Nanobody edits against a Hyphomonadaceae helix-turn-helix regulator

The nanobody covers a surface of a helix-turn-helix transcriptional regulator from Hyphomonadaceae, made up of several helices and the loops that join them. Acidic and polar side chains mix there with small hydrophobic ones. All structures and outcomes here are computational predictions, and none has been measured.

Target sequence: MTRKPDPSVDYQIGQRIRSARIEASMTQSDLGQALGCSSQQIHKYERGSNRVSAGTLFIIAEALGQNLEWFFLDAKKPDAVQFSGSYQIH

Starting nanobody: QVQLVETGGGLVQAGGSLRLSCAASGNIASFSYMGWYRQAPGKQRELVAAIVRIGMEIYADSVQGRFTISRDNAKNAVYLQMNSLTPEDTAVYFCNAKKRGPDLTGPAEPYWGQGTQVTVSS

Backbone model:
Amino acid sequence: MTRKPDPSVDYQIGQRIRSARIEASMTQSDLGQALGCSSQQIHKYERGSNRVSAGTLFIIAEALGQNLEWFFLDAKKPDAVQFSGSYQIH
Amino acid sequence: QVQLVETGGGLVQAGGSLRLSCAASGNIASFSYMGWYRQAPGKQRELVAAIVRIGMEIYADSVQGRFTISRDNAKNAVYLQMNSLTPEDTAVYFCNAKKRGPDLTGPAEPYWGQGTQVTVSS
């Protein structure tokens, strides 16, 4: 059973990947080398048309020398996120 | 503050080799990213090679197979071995390092060297 991803979160992460890659003066091919994927796959991540797994994002952060949490800065929380009864927000 | 100093540049004939060194004033083991960049006159700065904390190496297509990046934490230095040089490799070469800040929500903090000239004559 698959849950449809929130496009605005994936879009924000993609934009940050692109921004950090350009700041690092890397091509999409350079970043693809780090992930073992094509430059076309990097392009899709950057546009937010493919969801980036947590493991993939970790590798991206390492390849770009960026802090992992930075990719989520100012990202909107998904509207449909459910909280368990044991989870408390401070 | 962290300072990076490049050495090893100079004039070399086409087909020759050079080894660039980047000495750091801080502990290089604390950097999440270390890399070499180059900028030729009238061109934008481009990545040459990078090495990250987990040991992954990244190379620009134009240098793949000819250049090798390495890191020696004991000597607190990063190296770029450049073989089979051509006049198109002529540029100022810069050492770059990024350090994860204590606040993991902020961008990584970049550090740059002053650059070293590499000139490859035909």
């Amino acid at each position: 059973m698959t849950r449809k991803p929130d496009p605005s979160v994936d879009y924000q992460i993609g934009q940050r990947i692109r921004s950090a890659r350009i700041e690092a003066s890397m091509t999409q091919s350079d970043l693809g080398q780090a992930l073992g994927c094509s430059s076309q796959q990097i392009h899709k991540y950057e546009r937010g048309s493919n969801r980036v797994s947590a493991g993939t994002l970790f590798i991206i952060a390492e390849a770009l020398g960026q802090n992992l949490e930075w990719f989520f800065l100012d990202a909107k929380k998904p509207d449909a996120v459910q909280f368990s009864g044991s989870y408390q927000i401070h | 503050q962290v300072q990076l100093v490049e050495t090893g540049g100079g004039l070399v004939q086409a087909g020759g080799s050079l080894r660039l060194s980047c000495a750091a004033s801080g502990n290089i083991a604390s950097f999440s990213y270390m890399g070499w960049y180059r900028q030729a006159p009238g061109k934008q700065r481009e990545l040459v090679a990078a090495i990250v904390r987990i040991g992954m190496e990244i190379y620009a297509d134009s240098v793949q197979g000819r250049f090798t990046i390495s890191r020696d934490n004991a000597k607190n230095a990063v190296y770029l071995q450049m073989n089979s040089l051509t006049p198109e490799d002529t540029a100022v070469y810069f050492c770059n390092a990024k350090k994860r800040g204590p606040d993991l929500t902020g961008p990584a903090e970049p550090y740059w060297g002053q650059g070293t000239q590499v000139t490859v004559s035909s």

Residues are numbered sequentially along each chain, without an antibody numbering scheme. At the start, the binder's CDR2 lies across target A34, E62 and A63, and its CDR1 meets the turn at target L64 and G65. CDR3 reaches target E23, Q66, N67 and W70, while the framework covers the stretch from target A24 to D30. Every edit is to the binder, and each variant is compared with the parent, the best design up to that point.

Variant 1. Y33→H in CDR1 and R53→K in CDR2 leave predicted affinity about the same. Histidine gains a hydrogen bond to the backbone of target A63 but gives up tyrosine's contact with target M26 and L64. Lysine does not keep arginine's salt bridge to target E62. These effects may offset one another, and neither edit is kept.

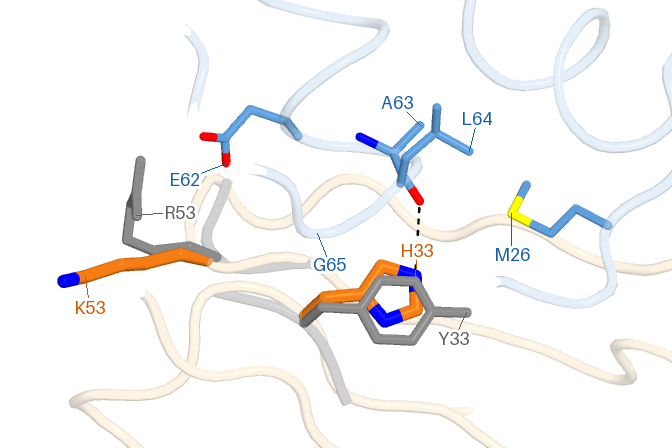
Y33→H and R53→K beside target M26 and E62 to G65, with old side chains in gray, new ones in orange and target residues in blue. Each close-up shows one of several predicted models, with close polar atoms joined by dashes; the discussion ignores those that don't recur across predictions.

Variant 2. S32→P in CDR1 makes no appreciable difference to the modelled interaction. Serine only grazes target E62 and G65, and proline makes no lasting contact, so there seems little to lose in this parent. Serine stays.

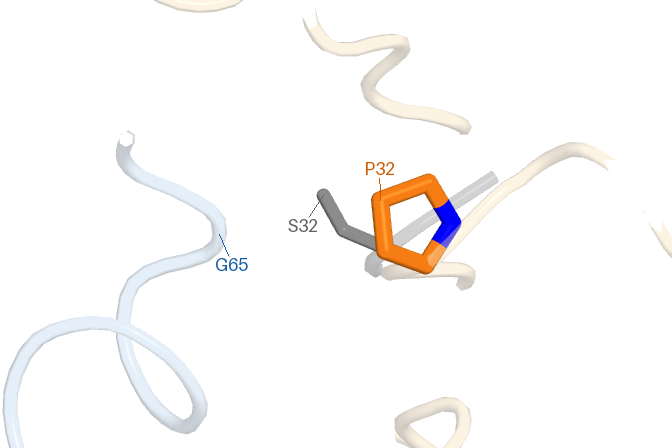
S32→P near target G65.

Variant 3. Y33→R alone gives a large predicted gain. Arginine hydrogen-bonds to the backbone of target A63 while staying against L64 and G65, though tyrosine's contact with M26 goes. Binder S32 now meets target G65, and binder G106 loses its backbone bond to target N67. Exposed carbonyls at the end of a helix suit a positively charged donor, and arginine probably supplies one while its long stem preserves the packing. This variant becomes the parent.

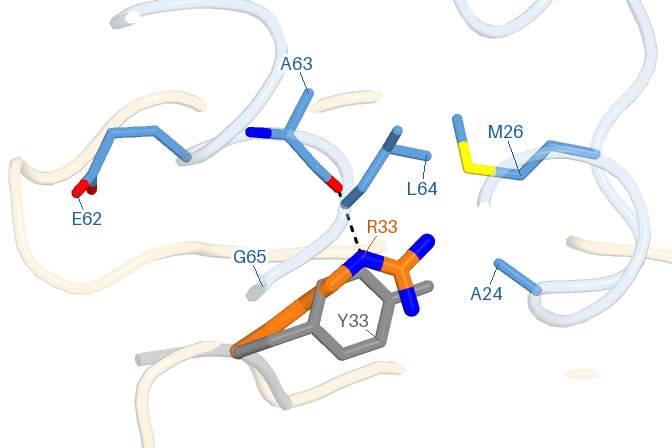
Y33→R among target A24, M26 and E62 to G65.

Variant 4. With R33→T and, in CDR2, I58→R, predicted affinity falls sharply. The model cannot place this binder reliably, so its contacts are unknown. Threonine is probably too short for arginine's bond to target A63, and position 58 brings a charge to where isoleucine rests on target A34 and A63. Either edit could be responsible.

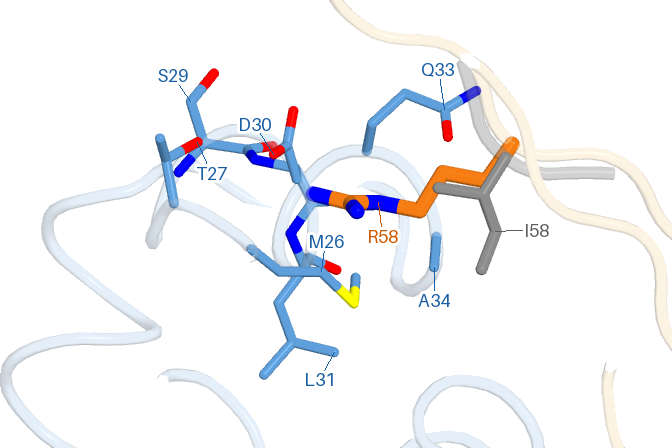
I58→R near target D30, Q33 and A34, with the variant laid onto the parent's pose.

Variant 5. V52→K and I58→W, both in CDR2, produce a large predicted loss, again without a dependable binding geometry. In the parent, valine lies against target E62 and isoleucine against target A34 and A63. Both replacements are larger and may crowd these helices, but their effects cannot be separated.

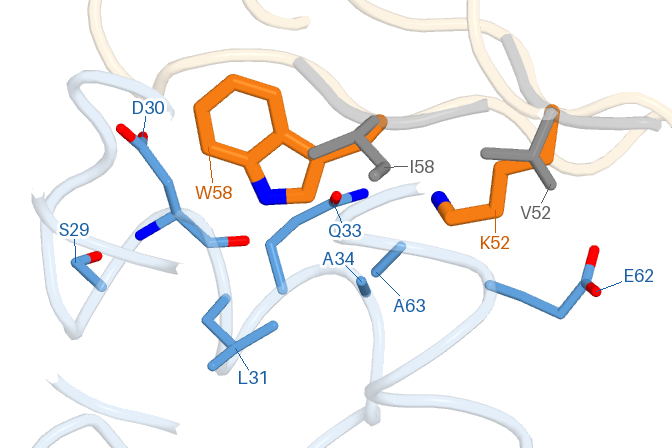
I58→W and V52→K near target Q33, A34, E62 and A63, with the variant laid onto the parent's pose.

Variant 6. R100→Y and G101→S in CDR3 make the modelled interaction stronger. Arginine's salt bridge with target E62 disappears, while tyrosine keeps the contact with target N67 and adds Q66. Position 101 has no persistent contact before or after. The ring may fit this loop well, or serine may alter the shape of CDR3, so the credit belongs to the pair. Both edits are carried forward.

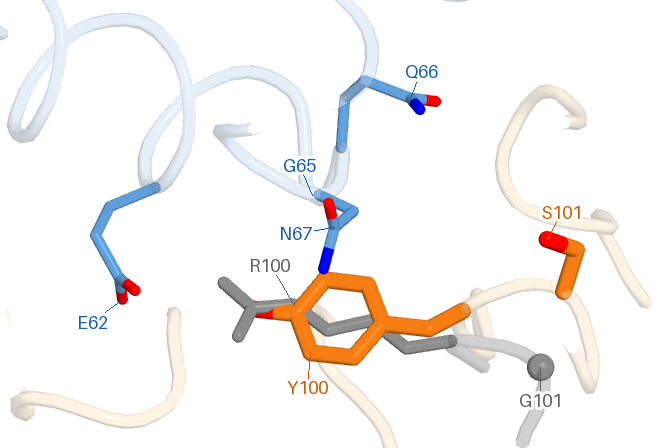
R100→Y and G101→S beside target E62, G65, Q66 and N67.

Variant 7. I58→Y is expected to reduce affinity greatly. Isoleucine touches target M26, A34 and A63, whereas tyrosine keeps only A34. Binder L47 also comes away from target D30, and binder M56 from target A34 and E62. The ring seems to fit poorly between the helices and to disturb its neighbors.

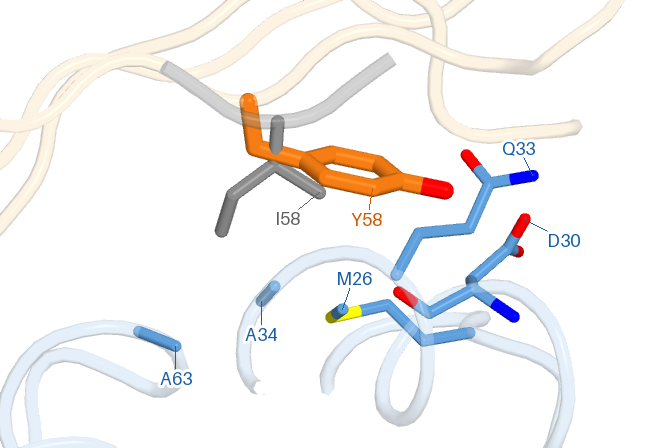
I58→Y among target M26, D30, Q33, A34 and A63.

Variant 8. A large predicted loss also follows I58→T. Threonine merely brushes target M26, D30, Q33 and A34, and binder I54 loses target F58. It is branched like isoleucine but smaller and polar, so it probably underfills a hydrophobic site. Together with the tyrosine result, this suggests a narrow tolerance for size and shape.

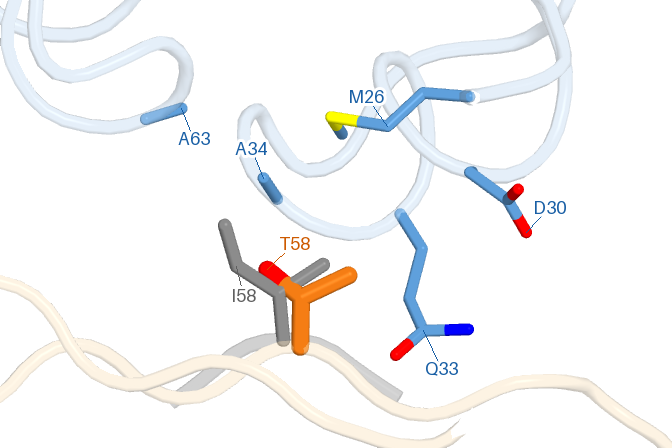
I58→T among target M26, D30, Q33, A34 and A63.

Variant 9. T105→D in CDR3 makes the modelled interaction much weaker. Threonine has only glancing contact with target W70 and L73, and aspartate sits against L73, so the contacts alone do not explain the drop. A negative charge beside leucine and near target E69 may be costly.

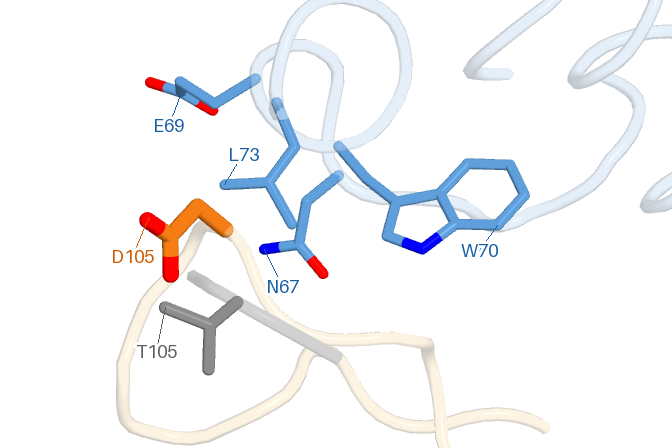
T105→D near target N67, E69, W70 and L73.

Variant 10. Predicted affinity falls steeply with M56→R in CDR2 and G106→W in CDR3. Methionine spans target A34, I59, E62 and A63, but arginine keeps only A34, bonding to its backbone. Position 106 goes from faint contact with target Q66 and W70 to a backbone bond with N67, and binder K98 gains target G65. The new bonds may not repay the lost packing, although the bulk of tryptophan could also contribute.

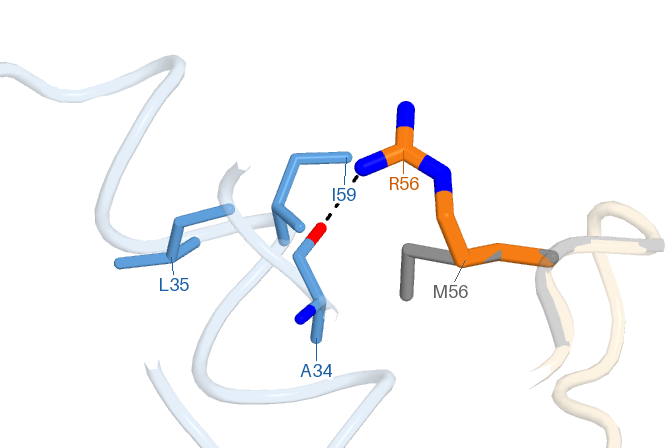
M56→R near target A34, L35 and I59, with the parent laid onto the variant's pose.

Variant 11. Y100→G and P107→F in CDR3 leave the modelled interaction essentially level. Glycine gives up most of tyrosine's contact with target Q66 and N67. Phenylalanine reaches target S19, A20, E23 and W70, a patch that proline only skims at W70. Binder S101 gains a backbone bond to target N67, while binder K98 loses its bond to target L64. The new ring may compensate for the one removed, and the parent stands.

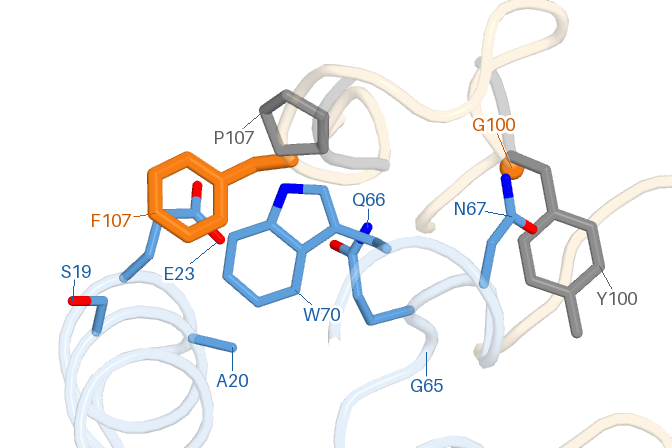
P107→F and Y100→G with target S19, A20, E23, Q66, N67 and W70.

Variant 12. R33→A with Y100→L brings a large predicted loss. Leucine keeps tyrosine's contacts with target Q66 and N67, but alanine loses the bond to target A63 and hardly reaches G65. Binder K98 loses its salt bridge to target E23, and binder I54 and M56 each shed a contact. Removing arginine is the likelier cause, though the edit is not isolated.

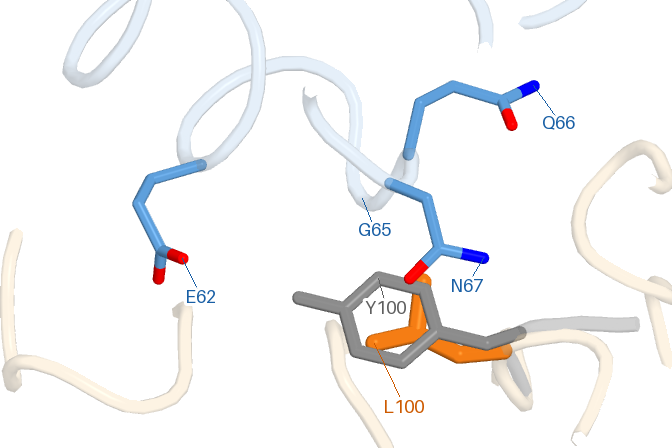
Y100→L beside target E62, G65, Q66 and N67.

Variant 13. I54→K in CDR2 is expected to reduce affinity. Lysine forms a salt bridge with target E62 but abandons isoleucine's contact with target F58, and binder M56 loses target I59. An exposed charge pair is apparently worth less here than the hydrophobic packing it replaces.

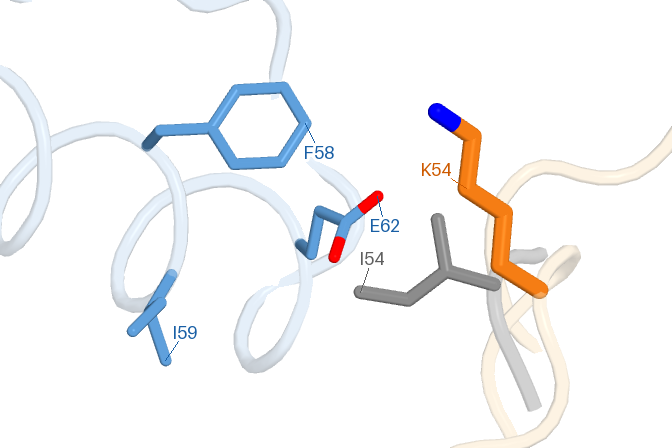
I54→K beside target F58, I59 and E62.

Variant 14. V52→H and G106→F make predicted affinity fall a long way, and the model finds no trustworthy placement. Valine lies close against target E62 and A63 in the parent, while glycine passes lightly by target Q66 and W70. A ring might be too bulky at either position.

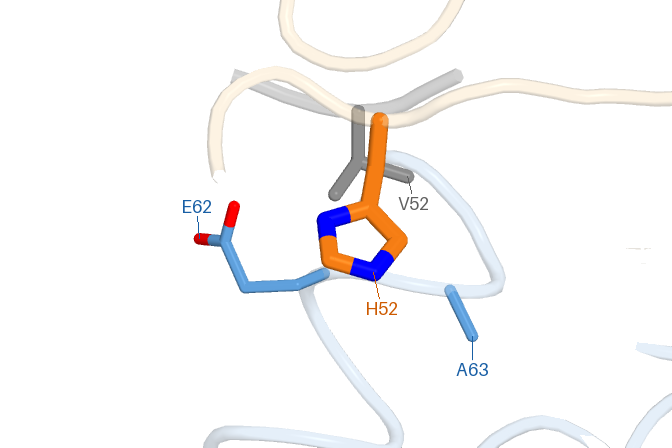
V52→H beside target E62 and A63.

Variant 15. R33→I and G106→D leave the modelled interaction far weaker. Isoleucine touches target G65 but cannot donate the side-chain bond to A63, and aspartate makes only marginal contact with target N67 and W70. Binder Y100 gains a bond to target E62, while binder I54, M56 and Q64 lose contacts. The result fits a need for arginine at 33, but the added negative charge may share the blame.

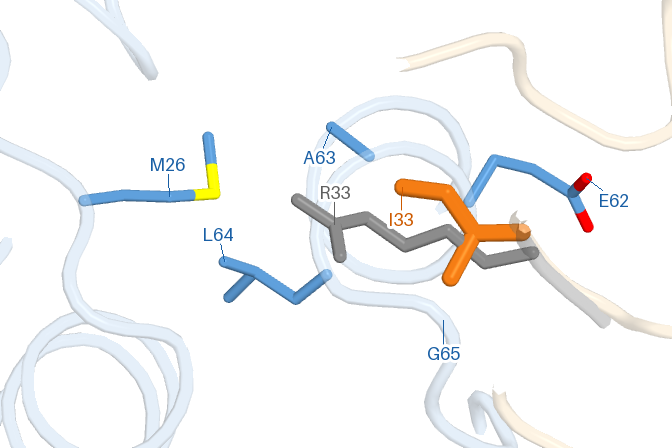
R33→I among target M26 and E62 to G65.

Variant 16. The pairing of V52→M and Y100→G gives a predicted loss. Methionine retains valine's contacts with target E62 and A63, while glycine only skims target G65 and N67. Binder S101 again bonds to target N67, but binder S32, I54 and M56 lose contacts. Methionine may displace its neighbors, or the missing tyrosine may matter more without phenylalanine at 107.

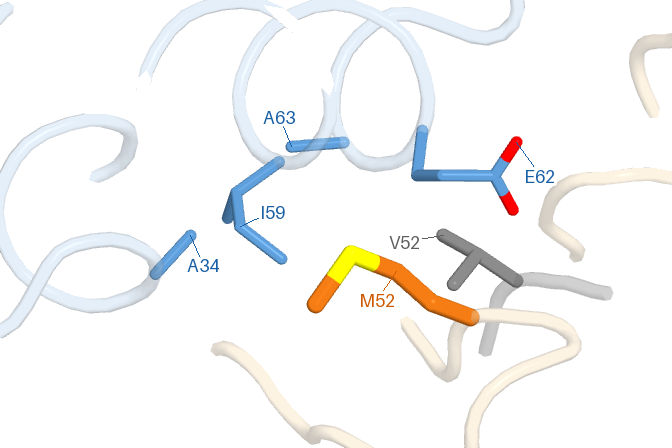
V52→M near target A34, I59, E62 and A63.

Variant 17. V52→T leaves predicted affinity roughly unchanged. Threonine adds a hydrogen bond to target E62 but loses valine's contact with A63, and binder M56 slips from target A34 and I59. The bond to target Q33 passes from binder Q64 to binder D61. A side chain of valine's size appears to be tolerated, with polar contact traded for packing. Valine stays.

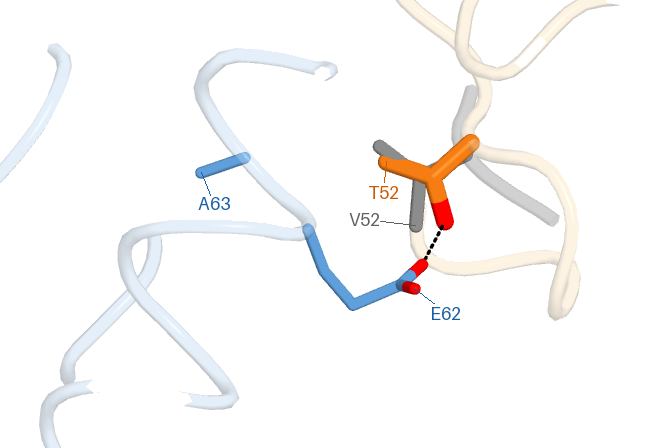
V52→T beside target E62 and A63.

Variant 18. A108→S in CDR3 is expected to enhance affinity. Serine keeps alanine's backbone bond and packing with target Q66, and adds hydrogen bonds to Q66 and the backbone of G65. Binder Y100 gains contact with target G65, although binder K98 loses its bond to target L64. The small hydroxyl probably satisfies polar groups on this loop without crowding it. This variant becomes the parent.

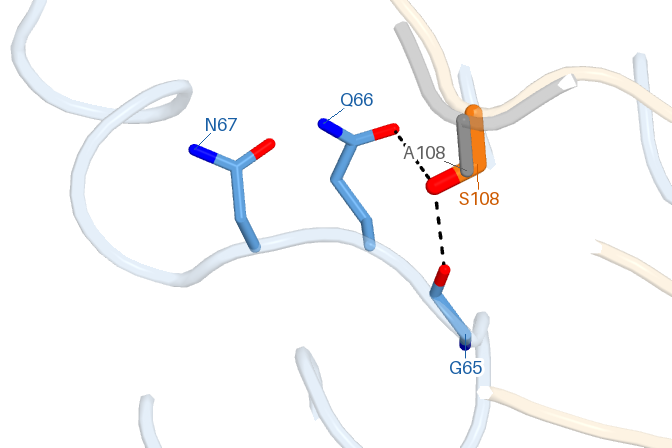
A108→S beside target G65, Q66 and N67.

Variant 19. I58→Y, now on the parent carrying S108, causes a large predicted loss. Tyrosine keeps target A34 but loses A63. As before, binder L47 separates from target D30, and binder M56 from target A34 and E62. The change in CDR3 does not seem to ease the fit at this site.

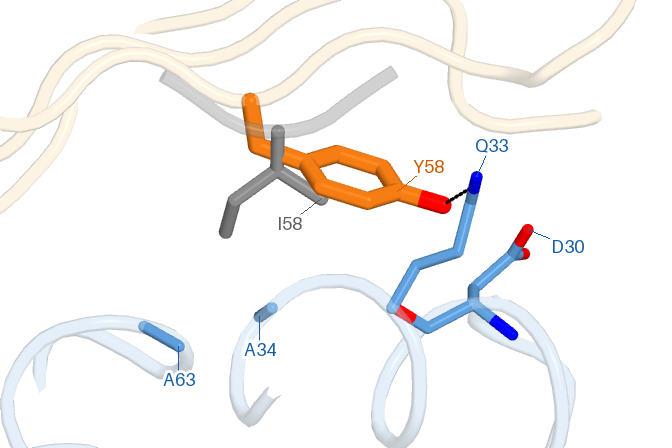
I58→Y among target D30, Q33, A34 and A63.

The best design overall is variant 18, which carries Y33→R, R100→Y, G101→S and A108→S. Its predicted affinity is far higher than that of the starting nanobody, and its interface is modelled with confidence.

Final nanobody: QVQLVETGGGLVQAGGSLRLSCAASGNIASFSRMGWYRQAPGKQRELVAAIVRIGMEIYADSVQGRFTISRDNAKNAVYLQMNSLTPEDTAVYFCNAKKYSPDLTGPSEPYWGQGTQVTVSS

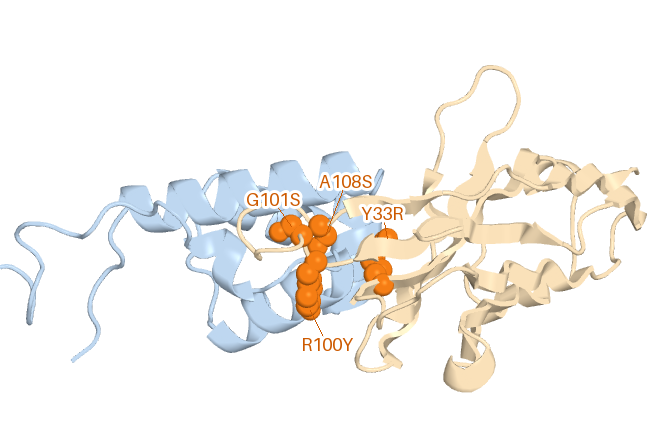
The final complex, with the target in pale blue, the binder in pale orange and the side chains that differ from the start as orange spheres.

The predictions favor a binder that offers hydrogen bonds to the target's A63 to Q66 turn and hydrophobic packing to the helices beside it. Arginine at binder position 33 and serine at 108 have the clearest support, since each gives a predicted gain alone. Y100 with S101 is favored as a pair along target G65 to N67. In CDR2, the model prefers isoleucine at 58 against target A34 and A63, isoleucine at 54 against target F58, and a compact valine or threonine at 52. Binder M56 also appears worth keeping, though it is only ever changed alongside another edit. Binder R53 and K98 form salt bridges to target E62 and E23, and framework Y37 and L47 cover target A24 to M26, but none is tested alone.

The predictions argue against tyrosine or threonine at binder position 58, lysine at 54 and aspartate at 105. With less certainty, because the edits come in pairs, they also disfavor short side chains at 33, larger ones at 52 and replacing glycine at 106. On this surface, a new salt bridge or hydrogen bond is not expected to help when it costs hydrophobic packing in CDR2.